Designing a minibinder against a Ferrovibrio PAS domain-containing protein

The target was a PAS domain-containing protein from Ferrovibrio: MSCPEELRSLEAFWHMKRGGRALPRRSDFTPEELRPWLGNLAIIAVERDMRDMRFRVALSGTQLDSYRGHGITGRYVDEVCSGIEDTTPYYRDCVTRGMPVHYLHDNSPNSAIYTDMGKMLLPLSEDGVTVDRILVAMYPLPANDSGCDTYAMAG

The starting binder was: MSLFNLDNLKSIKFKIEGKDEDGNPIAFIEAIAKSGEKFSFRALVFKEFAELVKEIEKSGDKKEILDYFLENWDIHFEAYDKYLKEEANQ

Structure prediction before any mutation:
């Protein structure tokens, strides 16, 4: 089991909100509806300049800030990954494909306690075509996936 | 039973805490339910909303802060989104 249950349930909720549309709107979600995930959410603004694309943290739940050890609101994803794995390709993939992206995030540079994280990127579009926001959630992997596992990584 | 109901809240705070590199204020919002459940956010405040959020911060009124959050939390995003779209199209 490699996916935190909270991420699976959030992705299911995202599919429910979009219904038959390709993408839900950010405005389709309320704080009340997002309550089960709130502290673990961020909203990323997709900024486009000509053909360039950058990802700015517009809102971040403080549980995410605690996993990183500091606040990142107002910062760009490319600025906060300096010296750690560059995660911007995942955000670009999410925007380009208009589909959820789930990956395992190595948070060990930021925390000795919260090291292996599941991370979910969910695209949002107010006009139904252009991804303008990404709803991000991050949760620790279940203990049995990160504990005393001695398996070599497959594939 | 909603966390976003005044009767269920122990406290709610709204405070401007710093700025981003472009000078946009960052708002800290924290709510603690009587149950002990807690949520908090840091969100960009686009410059045209700066005076509004200063007034909310000054009030300290729990109902005013909650009403603002529930009714307007995403207005900052909507204005920012329009700004980004206009910049991309010019």

All structures and shifts in binding described here were predicted by computation, and none was measured.

1. E21H/R42W made the binder's predicted binding far worse than that of the starting design, which remained the baseline. Binder E21 had sat in a loop near the like-charged target E79. Binder R42, on strand 3, had paired backbones with target S60, formed a salt bridge to D65 and rested against T73. The candidate could not be placed reliably, so losing that bridge to a bulky, neutral ring was only a plausible explanation.

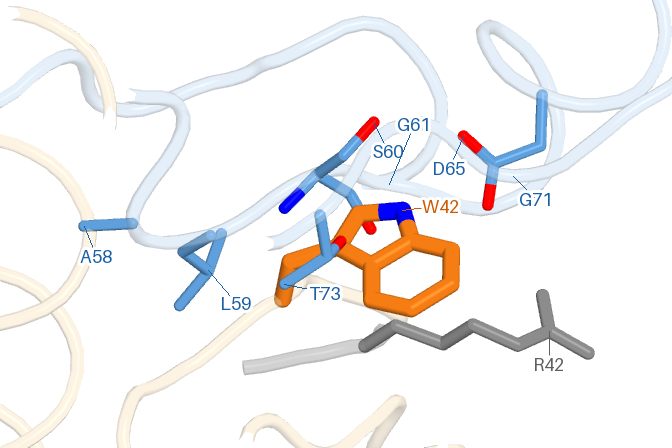
R42W laid onto the baseline pose, with the old side chain gray, the new one orange and target residues, including S60, D65 and T73, blue. These views use one predicted model apiece and draw its polar contacts as dashes; the text counts only contacts that most of the models share.

2. Per the model, F4Y/D20H probably lowered affinity, and the baseline stood. Binder F4, in the N-terminal loop, had touched target P31 and E32, while binder D20, on strand 1, had made a salt bridge to target R56 and lain against G74. No dependable complex emerged. Histidine lacks the negative charge that suits R56, though the new hydroxyl at position 4 may also have mattered.

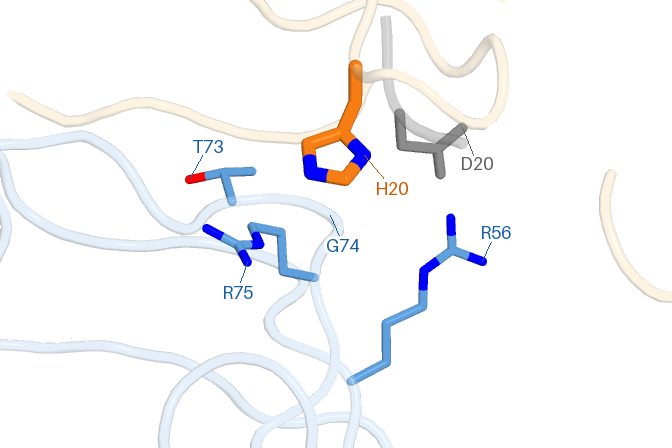
D20H with target R56, T73, G74 and R75.

3. Binding-wise, the F69G/W73H candidate was predicted to be severely impaired, and it was dropped. From binder helix 2, F69 had covered target P31, and W73 had spanned target T30, P31, I43 and L59. The new arrangement was uncertain, but the smaller residues presumably left this largely nonpolar patch poorly covered, and glycine may have loosened the helix.

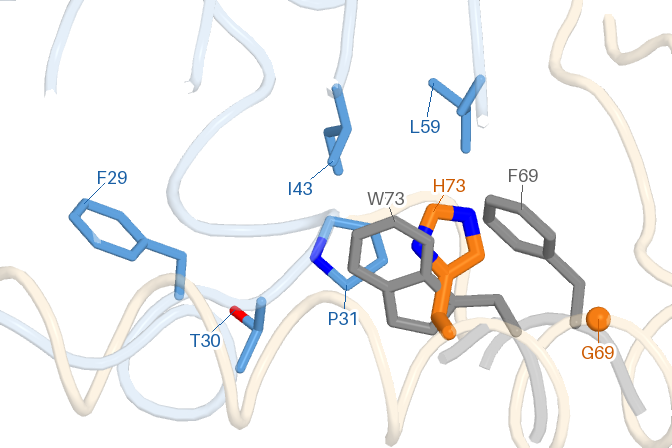
W73H and F69G laid onto the baseline pose, near target P31, I43 and L59.

4. With I26Y/F41Y, the binder was expected to bind far worse, so neither change was kept. Binder I26, on strand 2, had leaned on target T73, and binder F41, on strand 3, on target L59. A hydroxyl beside leucine could be costly to bury, and a ring at position 26 could crowd its neighbours. Without a trustworthy structure, both ideas remained inferences.

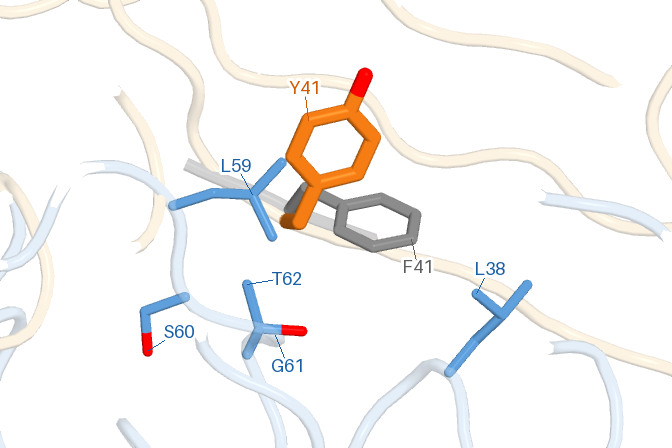
F41Y overlaid on the baseline pose, with target L38, L59 and T62.

5. S40Y/A88Q made the binder bind far worse in the model and was discarded. Binder S40 had paired backbones with target T62, also hydrogen-bonding and packing against it, whereas binder A88, on helix 2, had no lasting contact. No clear binding mode was found. Tyrosine may have been too large for a site where the backbones came so close.

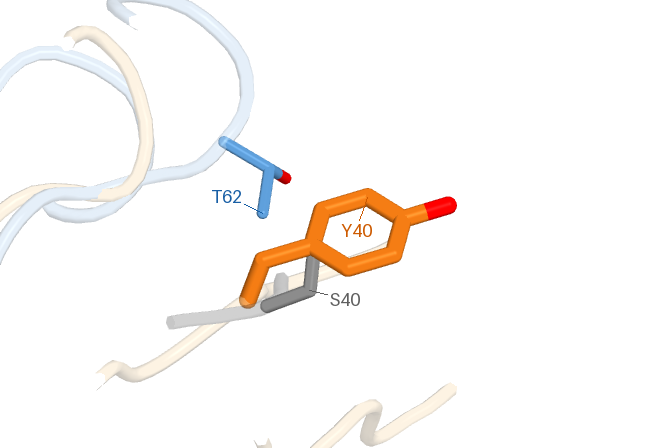
S40Y overlaid on the baseline pose, beside target T62.

6. According to the model, F4M/R42A probably cut affinity sharply, leaving the baseline in place. Methionine replaced the binder's ring beside target P31 and E32, and alanine removed the long, charged side chain that had reached target D65 and T73. The candidate's placement was unresolved. Losing R42 again fitted a role for its salt bridge, although each loss had come with another change.

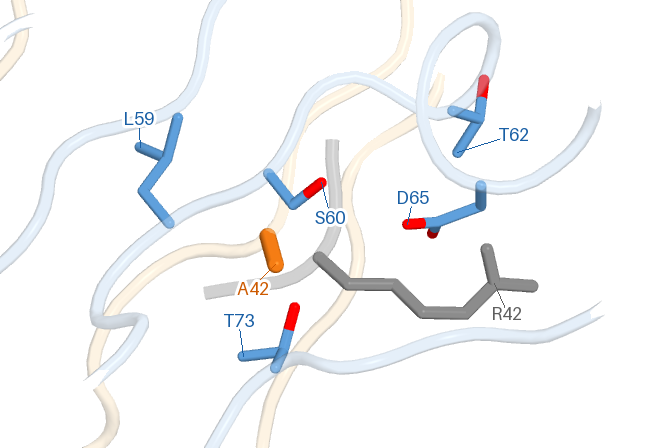
R42A laid onto the baseline pose, with target S60, D65 and T73.

7. For predicted binding, the F4I/S40R candidate was heavily impaired and was set aside. It gave no reliable complex. Isoleucine removed the binder's aromatic contact with target P31 and E32, while arginine, like tyrosine earlier, put a large side chain where serine had fitted against target T62. Either could have been responsible.

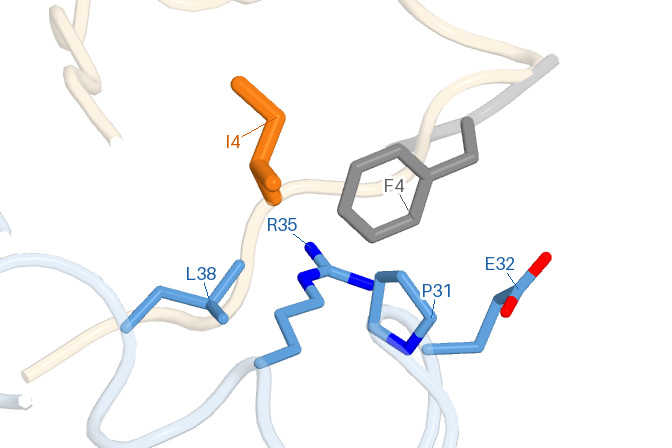
F4I laid onto the baseline pose, near target P31, E32 and R35.

8. Once E21Y/E87Q was made, the binder was predicted to bind better, and this candidate became the baseline. Where binder E21 had faced the negative charge of target E79, Y21 hydrogen-bonded to E79 and nestled against both it and target Y76. Binder position 87 had no persistent contact before or after. Elsewhere, binder L3 gained a backbone hydrogen bond to target E32 and binder F39 reached target R35, while binder F77 left target L59. Trading repulsion for a hydrogen bond and packing was a plausible explanation, but the two changes were not tested separately.

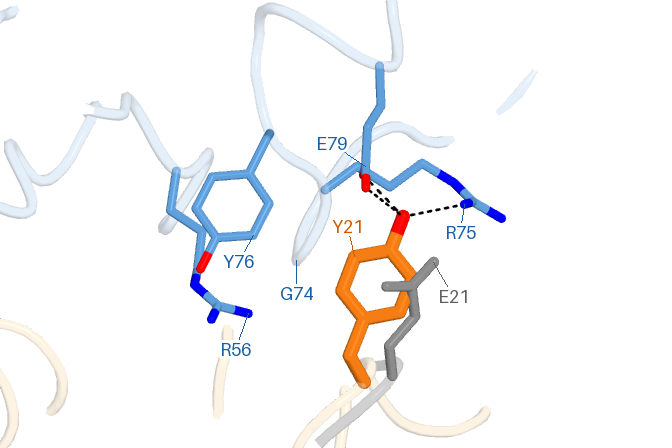
E21Y with target R56, Y76 and E79.

9. The model indicated that S2A/F41N probably lowered affinity greatly, and the new baseline held. Binder S2 had hydrogen-bonded to target E32, and binder F41 had lain against target L38 and L59. The candidate found no convincing placement. Alanine lacks serine's hydroxyl, and a small, polar asparagine presumably made a poor substitute for a ring against leucines.

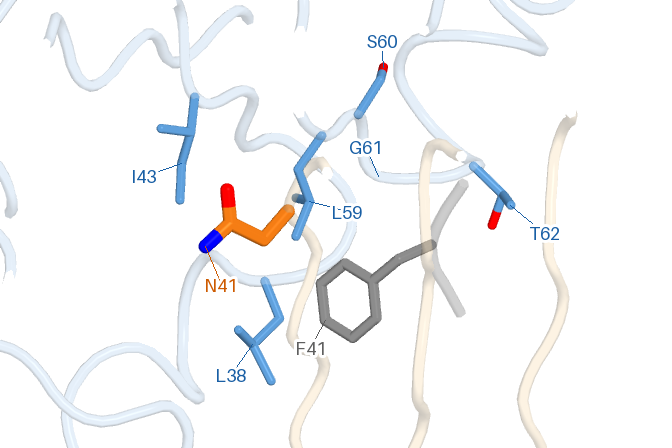
F41N overlaid on the baseline pose, with target L38, I43 and L59.

10. In computed binding, the M1H/E78D candidate was essentially unchanged, so it was not adopted. Binder M1 had only grazed target E32 and R35, and H1 grazed R35. Binder D78 just brushed target R26, where E78 had lacked a regular partner. Both positions seemed peripheral, and even the loss of binder F77's backbone hydrogen bond to target R133 carried no evident net cost.

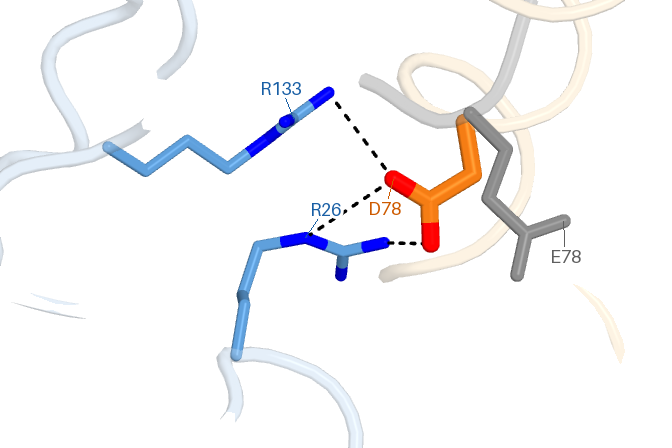
E78D with target R26 and R133.

11. Given R42A/F77N, the binder was expected to bind far worse, and the pair was rejected. Besides removing the salt bridge to target D65, it took away the helix 2 ring that had pressed against target I43, A58 and R133. The resulting complex was too uncertain to interpret, but the binder's strand and helix may both have lost their hold.

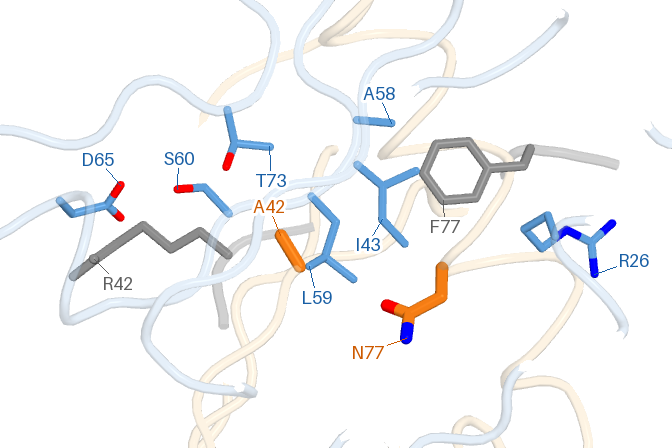
R42A and F77N laid onto the baseline pose, with target I43, A58, D65 and T73.

12. L3F/F39I made the binder's predicted binding far better, and both changes entered the baseline. Binder F3 kept leucine's backbone hydrogen bond to target E32 and its packing against R35. Binder I39, on strand 3, touched target R35 and L38 as phenylalanine had. Binder S2 switched from hydrogen-bonding with target E32 to resting against it. Such similar contacts did not explain so large a gain, though the pair may have fitted more snugly around R35.

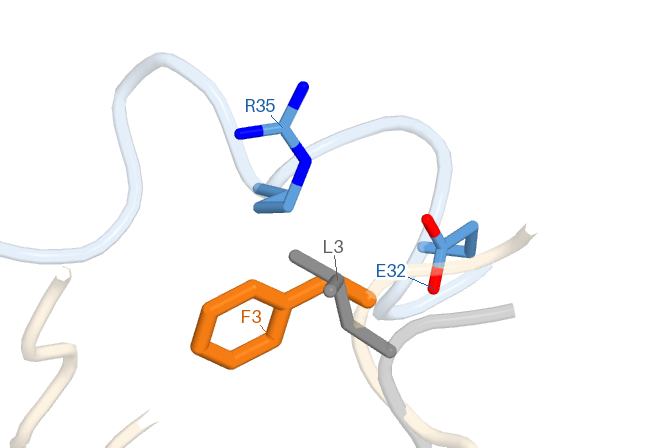
L3F with target E32 and R35.

13. Per the model, I26M/E37Q probably reduced affinity, so the baseline stayed. Binder M26 still met target T73, but binder Q37 scarcely reached target R35, with which E37 had formed a salt bridge. Packing of binder F28 on target T62 and binder R42 on target T73 also disappeared. New contacts from binder Y21 and F41 to target R75 and G61, respectively, apparently did not make up for those losses.

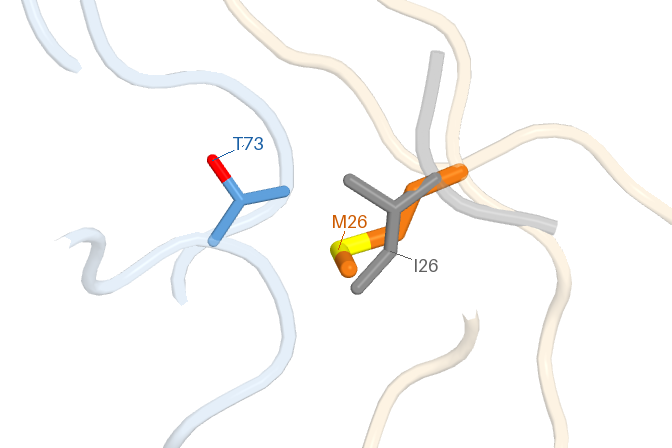
I26M beside target T73.

14. Binding-wise, the S40N/L44H candidate was modelled as greatly impaired and went no further. Binder N40 still touched target T62 and kept a backbone hydrogen bond, but lost the backbone pairing and serine's other hydrogen bond. Binder H44 stayed paired with target A58 and close to T73 and G74, while its packing shifted from A58 to R56. A disturbed strand pairing may have outweighed a new salt bridge from binder E78 to target R26.

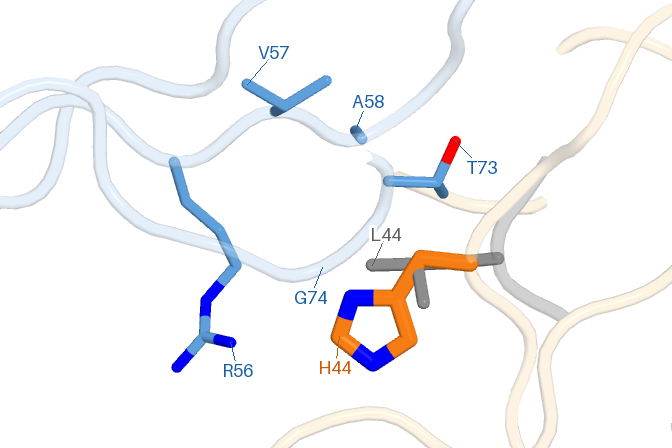
L44H with target R56, A58, T73 and G74.

15. With F28W/F77Y, the binder was predicted to bind about equally well, and the baseline was retained. Binder W28, on strand 2, only skimmed target T62, where F28 had packed. Binder Y77 stayed against target R133 but lost the backbone hydrogen bond to it and the packing on R26 and I43. Binder Y80 lost its contacts with target A45 and E47, and binder D81 its salt bridge to R133. Binder W73 newly reached target R26 and L34, perhaps compensating, but the contacts did not fully explain the even result.

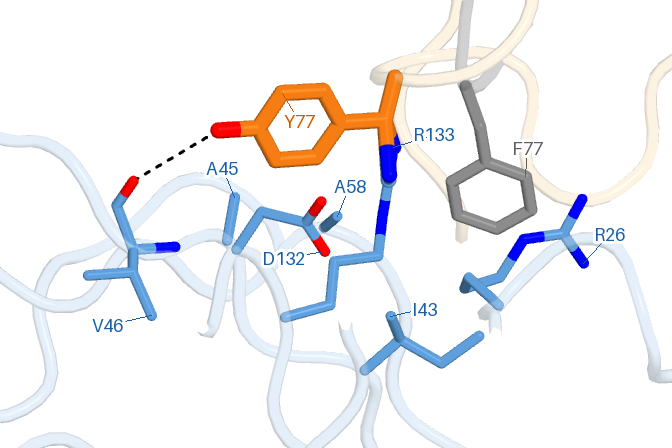
F77Y with target R26, I43, A58 and R133.

16. F3L/A43R made the binder bind far worse in the prediction and was not carried forward. Binder F3 had lain against target R35, and binder A43, on strand 3, against target L59. No credible pose remained. Arginine plausibly brought too much bulk and charge to that nonpolar spot, but the return to leucine also undid half of an earlier favourable pair.

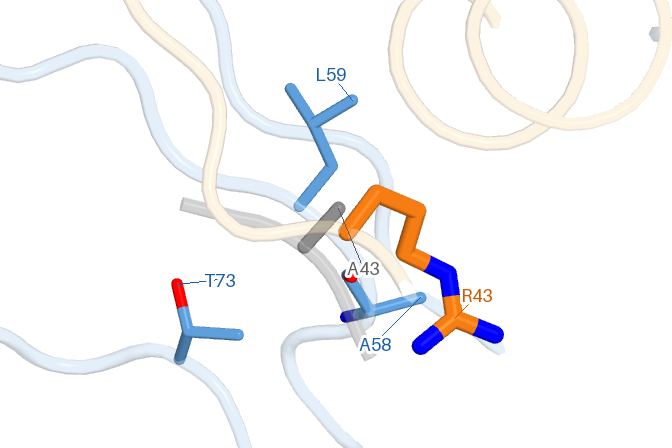
A43R overlaid on the baseline pose, with target A58, L59 and T73.

The best design was candidate 12, which carried L3F/E21Y/F39I/E87Q and was predicted to bind far better than the start: MSFFNLDNLKSIKFKIEGKDYDGNPIAFIEAIAKSGEKISFRALVFKEFAELVKEIEKSGDKKEILDYFLENWDIHFEAYDKYLKEQANQ

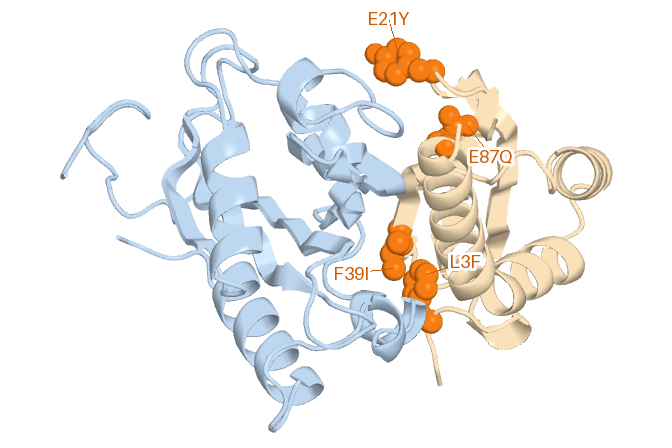
The whole final complex, with the target pale blue, the binder pale orange and the side chains changed by L3F/E21Y/F39I/E87Q as orange spheres.

Because changes came in pairs, the preferences at single positions remained inferences. The predictions favoured a binder whose strand 3 paired its backbone with target A58, S60 and T62. Along that strand they favoured a small, hydrogen-bonding serine at 40, phenylalanine at 41 and a compact alanine at 43 against target L59, a positive arginine at 42 for target D65, and a nonpolar leucine at 44. On helix 2, aromatic F69, W73 and F77 covered the patch around target P31, I43 and L59, with tyrosine tolerated at 77.

Around that core, the predictions favoured phenylalanines at binder positions 3 and 4 with isoleucine at 39, facing the target stretch from P31 to L38, and a neutral, hydrogen-bonding tyrosine at 21 beside target E79. The best design also met target arginines with acidic side chains: binder D20 and D22 for R56, E37 for R35, D74 for R26 and D81 for R133. The predictions argued against neutralizing the salt bridges at binder positions 20, 37 and 42, enlarging 40 or 43, adding polarity at 41 or 44, and stripping the large rings from helix 2.